Researcher: The target is a carrier domain-containing protein from Streptomycetaceae, possibly just one domain of it, and the site spans short helices and neighbouring loops. The binder is an antibody Fv.

Target sequence: MDVADRVTAVLVRMYRLAPESVLPDVPLYRLHIDSLALEELRLVLEDELRIDLEDVRLTSRSTVRELMDAVCAKTATV

Starting antibody: VH: QVQLVQSGAEVKKPGASVKVSCKASGYTFTDPNINWVRQAPGQGLEWMGEILPRNGEAYYDEKFQGRVTMTRDTSISTAYMELSRLRSDDTAVYYCARGGDKIDLSFDYWGQGTTVTVSS VL: DIQMTQSPSFLSASVGDRVTITCRASQSIYYVLAWYQQKPEKAPKRLIYKASSLQSGVPSRFSGSGSGTEFTLTISSLQPEDFATYYCQQFYSASWTFGQGTKLEIK

In silico complex, binder last:
């Protein structure tokens, strides 16, 4: 399963999003992912994908693309 | 039945501030974002920003950054927009609008509008 | 910001006419676009969301189509209550920009 598909599945599950709303330039806060929710998302992604996102600069203003790129970069080094 | 009811018209002088309220009913106030949009006389619609009622985080269009503050009081299901250092070109009708749910993102319900007149 | 350009800006038509209003985005917004109707001294009312989904309670003579950069709102047979200003809005990328509006008047 592609990393992007796995991240989309986590977003859909955790935040009850329609998959078609998970589009590249949508900021995370528009998906109702605020700063607290984003911290929770980091932990879930780290656990499920076995990656370390501690040094990744993401905020609730970050886009879905920025999230995907960051996660993809970390899974490529595993 | 979803309703957004805004406070009444305001007349202000340049340099003052205005605070517009938007009372929501008929739904769970904390879930959808509340957006603020304005319309100058004879002009189109301009998005100003939005607030997440659950935690009070607000996100502003760059044009209004530093002059606008969006807040809410969840105990009375009310959102607020305050615009400071008013200028004559801030004369407009100010609307609150509920963001759509997770699948459409667009504004499904609008308040009736609040006319703010800034006269020099 | 993504610029939304409506055409025409002004349209004169008769009751019973079929009209089409076009909205063009400066870059792809996929289908993350809504259409609103605004009558004088009233708040906008959502007609269409996600480019083609009809808002509940909106007459079926209204329809939306398009994706990417080109979108259309169609009214299949104009009624007297349809004379208004119509706006598109993108919800893909922050600042939620609106088109400049299309004023639809009686011929």
């Amino acid at each position: 399963m592609d990393v992007a598909d796995r991240v989309t599945a986590v977003l859909v599950r955790m935040y009850r999003l329609a998959p078609e709303s998970v589009l590249p330039d949508v900021p995370l806060y528009r998906l109702h992912i605020d700063s607290l929710a984003l911290e929770e998302l980091r932990l879930v992604l780290e656990d499920e994908l076995r990656i370390d996102l501690e040094d990744v600069r993401l905020t609730s203003r970050s886009t879905v693309r920025e999230l995907m790129d960051a996660v993809c970069a970390k899974t490529a080094t595993v | 039945q979803v309703q957004l009811v805004q406070s009444g018209a305001e007349v202000k002088k340049p340099g003052a501030s205005v605070k517009v309220s938007c009372k929501a009913s008929g739904y769970t106030f904390t879930d959808p974002n509340i957006n603020w949009v304005r319309q100058a006389p004879g002009q189109g619609l301009e998005w100003m920003g939005e607030i997440l009622p659950r935690n009070g985080e607000a996100y502003y269009d760059e044009k209004f950054q530093g002059r606008v503050t969006m807040t809410r009081d969840t105990s009375i299901s009310t959102a607020y927009m305050e615009l400071s250092r008013l200028r004559s070109d801030d004369t407009a009708v100010y609307y609150c609008a509920r963001g759509g749910d997770k699948i459409d993102l667009s504004f499904d319900y609008w308040g009736q509008g609040t006319t703010v007149t800034v006269s020099s | 910001d993504i610029q939304m350009t409506q055409s025409p800006s002004f349209l004169s038509a008769s009751v019973g006419d079929r009209v089409t209003i076009t909205c063009r985005a400066s870059q792809s917004i996929y289908y993350v676009l809504a259409w609103y109707q605004q009558k004088p001294e009233k708040a906008p009312k959502r007609l269409i969301y996600k480019a083609s989904s009809l808002q509940s309670g909106v007459p079926s003579r209204f329809s939306g189509s398009g994706s990417g950069t080109e979108f259309t709102l169609t009214i299949s047979s104009l009624q007297p209550e349809d004379f208004a200003t119509y706006y598109c809005q993108q919800f893909y990328s922050a600042s939620w920009t609106f088109g400049q509006g299309t004023k639809l008047e009686i011929k």

What does the site offer?

Modeller: The target presents hydrophobic surface at Leu23, Pro24 and Tyr29, acids at Glu20, Asp25 and Asp34, the basic Arg30, and the polar His32 and Ser35. Numbering runs sequentially along each chain, without an antibody numbering scheme. The structures and binding effects here, however plausible, are computed rather than measured.

Researcher: Take the best design so far as the baseline at each step. What does light-chain Tyr30Ser do?

Modeller: It is predicted to destabilize the complex. In CDR-L1, the tyrosine lies against target Leu23 and Pro24. Serine is probably too small to cover that hydrophobic patch, although the variant has no reliable modelled pose to confirm this. Tyrosine stays.

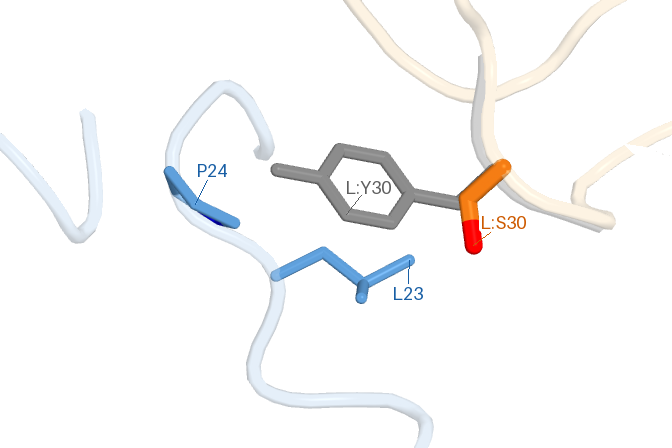
Light-chain Tyr30Ser, with the old side chain in gray, the new one in orange, and target Leu23 and Pro24 in blue. Each close-up shows one of several predicted models, with close polar atoms joined by dashes; a bond that most other predictions lack is treated as absent in the text.

Researcher: What about heavy-chain Glu50Trp/Tyr59Val/Lys102His with light-chain Lys50Arg?

Modeller: Together they are predicted to destabilize the complex severely, and none is kept. In the baseline's CDR-H2, heavy-chain Glu50 forms a salt bridge with target Arg30 and a hydrogen bond to Tyr29, while heavy-chain Tyr59 rests against target Tyr29 and Arg61. Heavy-chain Lys102 in CDR-H3 hydrogen-bonds to the backbone of target Tyr15, and light-chain Lys50 in CDR-L2 grazes target Glu20.

The variant cannot be placed with confidence. Replacing a paired charge with a bulky ring could be costly, as could shrinking the tyrosine, but no single mutation can be blamed.

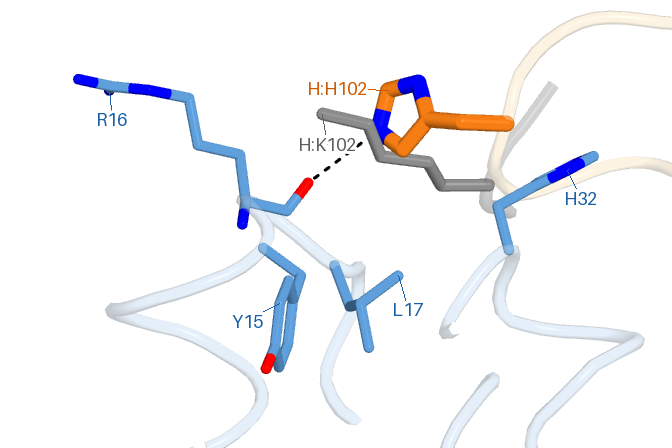
Heavy-chain Lys102His with target Tyr15, Arg16, Leu17 and His32.

Researcher: And light-chain Tyr30Ala?

Modeller: Alanine, too, is predicted to destabilize the complex, so the baseline stands. Its pose is uncertain. Since small polar and small nonpolar replacements both fare worse, the likely need is a side chain large enough to cover target Leu23 and Pro24.

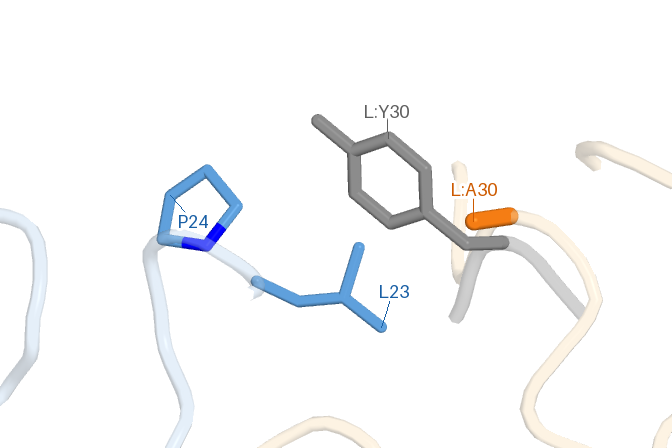
Light-chain Tyr30Ala with target Leu23 and Pro24.

Researcher: How does heavy-chain Ile103Gly fare?

Modeller: Predicted stability hardly changes. This CDR-H3 isoleucine packs against target Ala18, whereas glycine only brushes Ser21. Elsewhere, heavy-chain Leu52 gains packing with target Tyr29 and light-chain Phe91 with target Arg30, while heavy-chain Tyr59 loses its hydrogen bond to target Ser60. Gains and losses may cancel, and the baseline is unchanged.

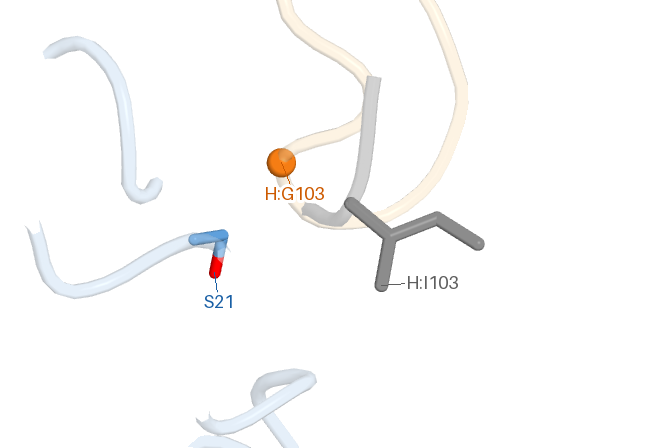
Heavy-chain Ile103Gly near target Ser21, with the old binder laid onto the new pose.

Researcher: What happens with light-chain Tyr31Phe?

Modeller: The complex is predicted to be about as stable as before, leaving the baseline in place. The CDR-L1 ring still meets target Glu20 and now also reaches Leu23. The hydroxyl appears dispensable, as suits a residue that contributes through packing.

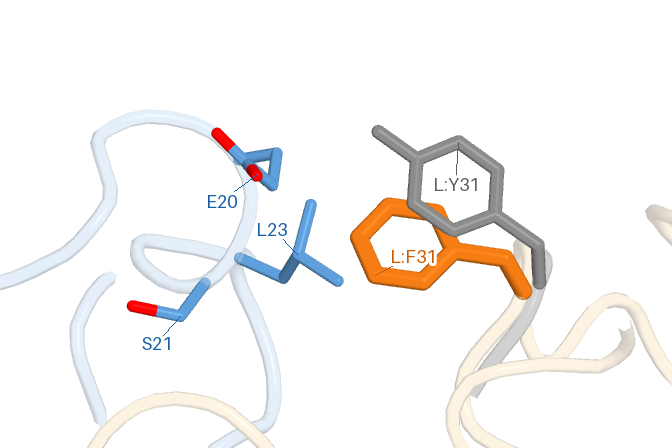
Light-chain Tyr31Phe with target Glu20, Ser21 and Leu23.

Researcher: And heavy-chain Glu57His?

Modeller: That mutation is predicted to destabilize the complex and is dropped. The CDR-H2 glutamate hydrogen-bonds to target Ser35. A flexible carboxylate may accept that bond more readily than a histidine ring, but there is no trustworthy pose showing what histidine does.

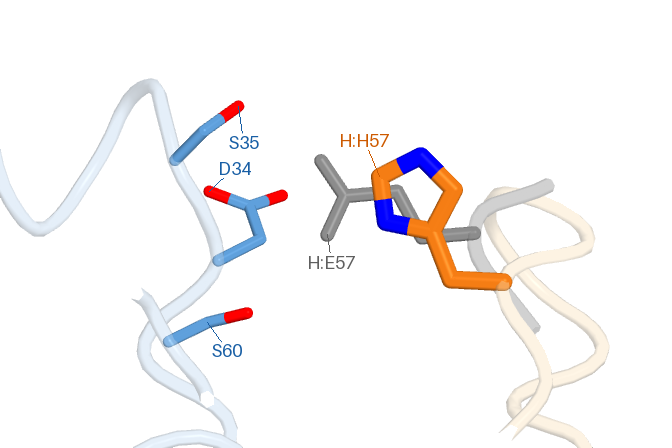
Heavy-chain Glu57His with target Asp34, Ser35 and Ser60.

Researcher: What does light-chain Trp96Tyr do?

Modeller: It is predicted to leave stability much the same. Either ring at this CDR-L3 position packs against target Arg30. Tyrosine adds a hydrogen bond to it, and heavy-chain Glu57 gains one to the backbone of target Ser35. Added bonds need not pay off, since polar groups give up water to form them. The baseline holds.

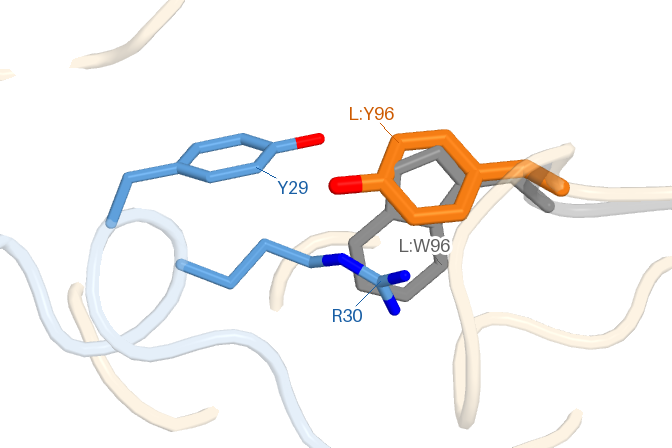
Light-chain Trp96Tyr with target Tyr29 and Arg30.

Researcher: What about heavy-chain Pro32Tyr/Ile103Gly with light-chain Tyr31Phe/Phe91Ser?

Modeller: This set is predicted to stabilize the complex and becomes the baseline. In CDR-L3, light-chain Phe91 scarcely reaches target Arg30, whereas the serine hydrogen-bonds to it through its own backbone. Light-chain Phe31 and heavy-chain Gly103 make the same contacts as they do alone. Heavy-chain Pro32 in CDR-H1 skims target His32, and its replacement has no lasting contact.

Nearby, heavy-chain Asn33 gains a hydrogen bond to the backbone of target Tyr29 and packing with His32, and heavy-chain Leu52 settles against target Tyr29. In exchange, heavy-chain Glu50 loses its bond to target Tyr29 and packing with Arg30, and heavy-chain Tyr59 its bond to target Ser60. Ile103Gly and Tyr31Phe are each neutral alone, so the benefit may come from the other mutations or from the combination.

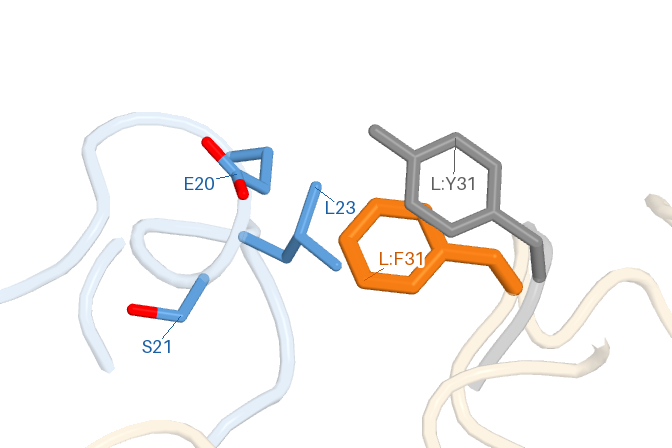
Light-chain Tyr31Phe in the combined variant, with target Glu20, Ser21 and Leu23.

Researcher: How does heavy-chain Gly100Asp compare?

Modeller: The prediction is a destabilized complex, so glycine stays. Either residue at this CDR-H3 position only grazes target His32. However, heavy-chain Asn33 and Lys102 lose their packing with that histidine, and Asn33 its bond to target Tyr29, even as heavy-chain Glu50 recovers its earlier contacts. Added bulk or charge may disturb the neighbouring fit.

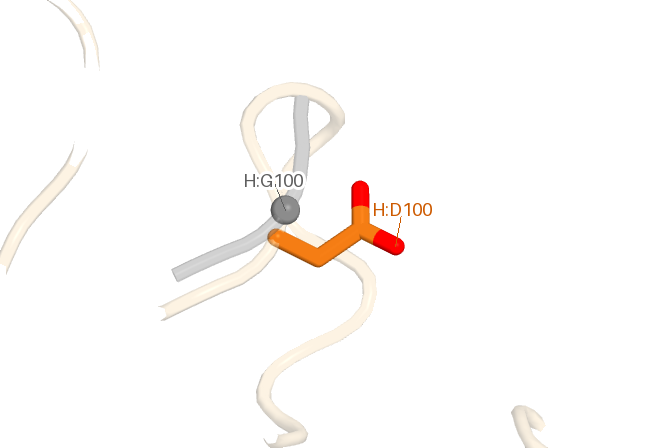
Close-up of heavy-chain Gly100Asp, with no target residue near enough to draw.

Researcher: And light-chain Tyr92Arg?

Modeller: No appreciable change in stability is predicted. The CDR-L3 tyrosine packs against target Leu23 and Asp25, hydrogen-bonds to Asp25, and pairs its backbone with that of target Val26. Arginine concentrates on Asp25, with packing and a salt bridge. Light-chain Val32 picks up target Leu23, while light-chain Ser91 and Ala94 lose backbone bonds to the target. It looks like an even trade, and tyrosine remains.

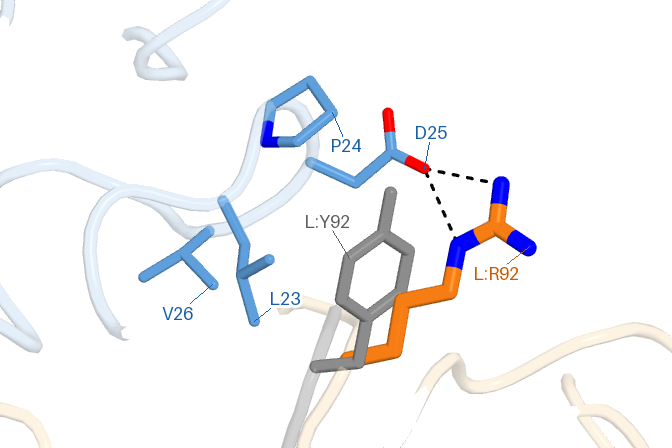
Light-chain Tyr92Arg with target Leu23, Pro24, Asp25 and Val26.

Researcher: What follows from light-chain Lys50His?

Modeller: This step is predicted to be roughly neutral and is not carried forward. In the current baseline, lysine forms a salt bridge with target Glu20. Histidine makes no persistent contact, while heavy-chain Asn55 gains a hydrogen bond to target Ser35. The bridge may be worth little, or its loss may be offset.

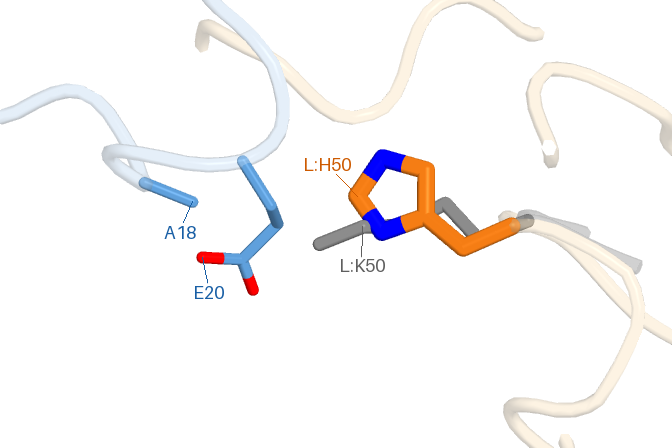
Light-chain Lys50His with target Ala18 and Glu20.

Researcher: What about heavy-chain Asn33Ser?

Modeller: Computed stability stays about level. The CDR-H1 asparagine bonds to the backbone of target Tyr29 and leans on His32, which the shorter serine hardly reaches. The contacts do not explain why that loss is tolerated. Asparagine is retained.

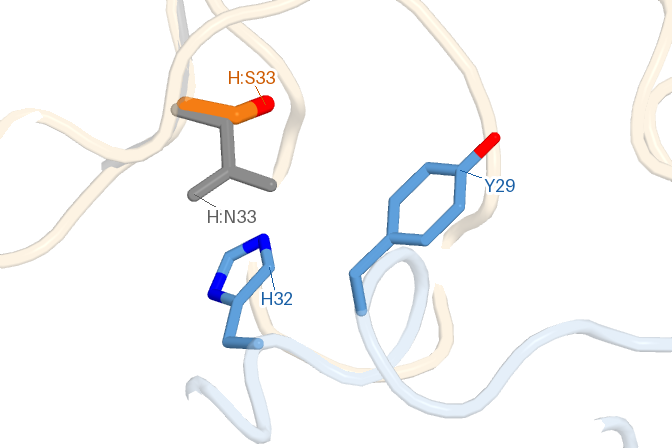
Heavy-chain Asn33Ser with target Tyr29 and His32.

Researcher: And light-chain Trp96Gln?

Modeller: Glutamine is predicted to stabilize the complex greatly, and it joins the baseline. Like tryptophan, it packs against target Arg30, and light-chain Ala94 loses a backbone bond to target Tyr29, so the contacts do not account for the gain. A slimmer, flexible polar side chain may suit the arginine better than a ring. That fits tyrosine's neutral result, though that comparison uses an earlier baseline.

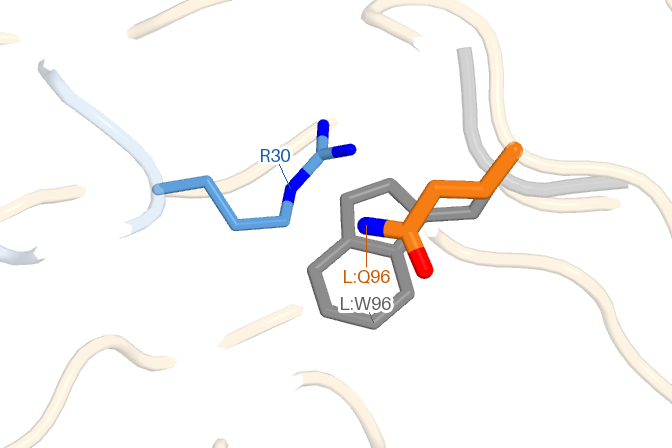
Light-chain Trp96Gln with target Arg30.

Researcher: How does heavy-chain Asp108Tyr fare?

Modeller: It is predicted to stabilize the complex and is carried forward. Neither residue at this CDR-H3 position keeps contact with the target, but heavy-chain Asn33 gains a hydrogen bond to target His32, and heavy-chain Leu52 now packs against that histidine. The effect is presumably indirect, perhaps through loop shape or removal of a negative charge.

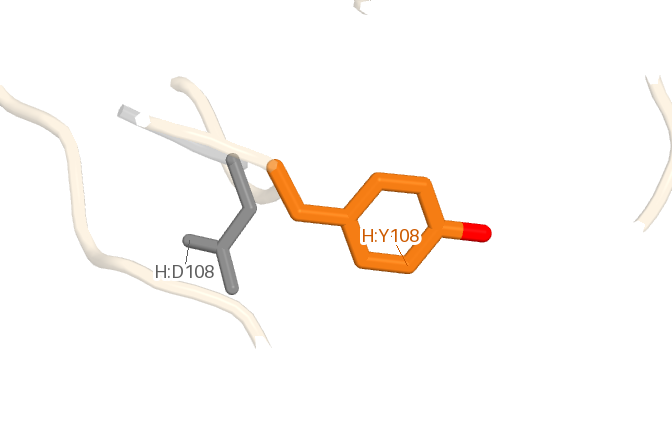
Close-up of heavy-chain Asp108Tyr, with no target residue near enough to draw.

Researcher: What does heavy-chain Leu52Ala do?

Modeller: The change is predicted to destabilize the complex, so leucine stays. From CDR-H2, it spans target Tyr29, His32 and Asp34, while alanine merely brushes Asp34. Heavy-chain Asn33 loses its bond to target His32, and heavy-chain Glu57 its packing with target Asp34 and Ser35. New hydrogen bonds from CDR-H2 to target Ser60 and Arg61 apparently cannot replace leucine's bulk.

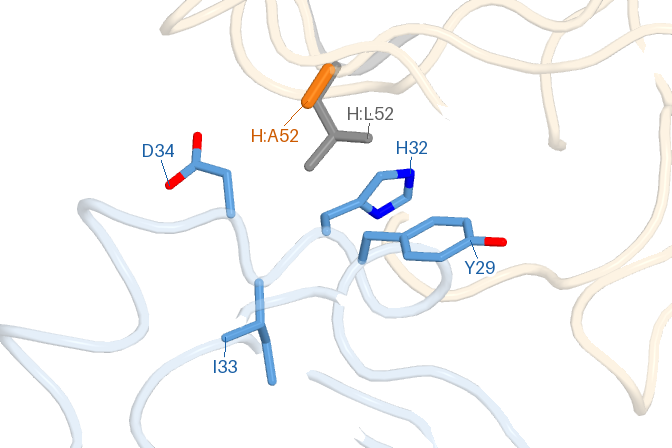
Heavy-chain Leu52Ala with target Tyr29, His32, Ile33 and Asp34.

Researcher: Which design ranks best overall?

Modeller: The one carrying heavy-chain Pro32Tyr/Ile103Gly/Asp108Tyr and light-chain Tyr31Phe/Phe91Ser/Trp96Gln. Its complex is predicted to be far more stable than the starting one, with a confidently modelled interface.

Its sequence: VH: QVQLVQSGAEVKKPGASVKVSCKASGYTFTDYNINWVRQAPGQGLEWMGEILPRNGEAYYDEKFQGRVTMTRDTSISTAYMELSRLRSDDTAVYYCARGGDKGDLSFYYWGQGTTVTVSS VL: DIQMTQSPSFLSASVGDRVTITCRASQSIYFVLAWYQQKPEKAPKRLIYKASSLQSGVPSRFSGSGSGTEFTLTISSLQPEDFATYYCQQSYSASQTFGQGTKLEIK

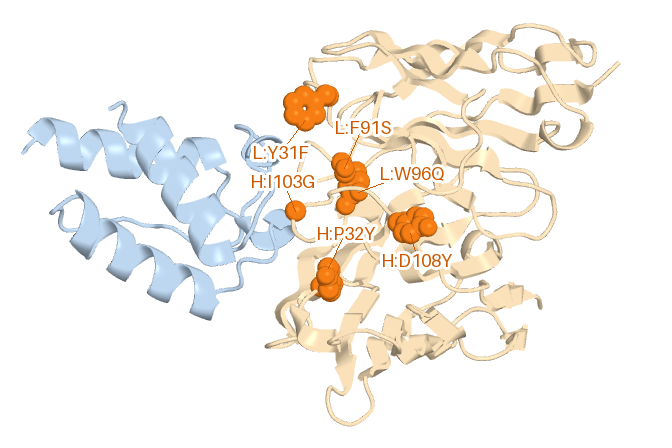
The whole final complex, with the target in pale blue, the binder in pale orange, and side chains that differ from the start as orange spheres.

Researcher: So what does this target want from a binder?

Modeller: On the light chain, the predictions favor a large ring at position 30 over target Leu23 and Pro24, and glutamine at 96 beside target Arg30, which also bonds to the backbones of light-chain Ser91, Ser93 and Ala94. Light-chain position 31 accepts tyrosine or phenylalanine, and 92 accepts tyrosine or arginine facing target Asp25.

On the heavy chain, they favor leucine's hydrophobic bulk at 52 against target Tyr29, His32 and Asp34, glutamate at 57 for target Ser35, and tyrosine over aspartate at 108. Heavy-chain Glu50, paired with target Arg30, and heavy-chain Tyr59, against target Tyr29 and Arg61, look worth keeping, though neither is varied alone.

The predictions argue against small side chains at light-chain 30 or heavy-chain 52, histidine at heavy-chain 57, and aspartate in place of heavy-chain Gly100.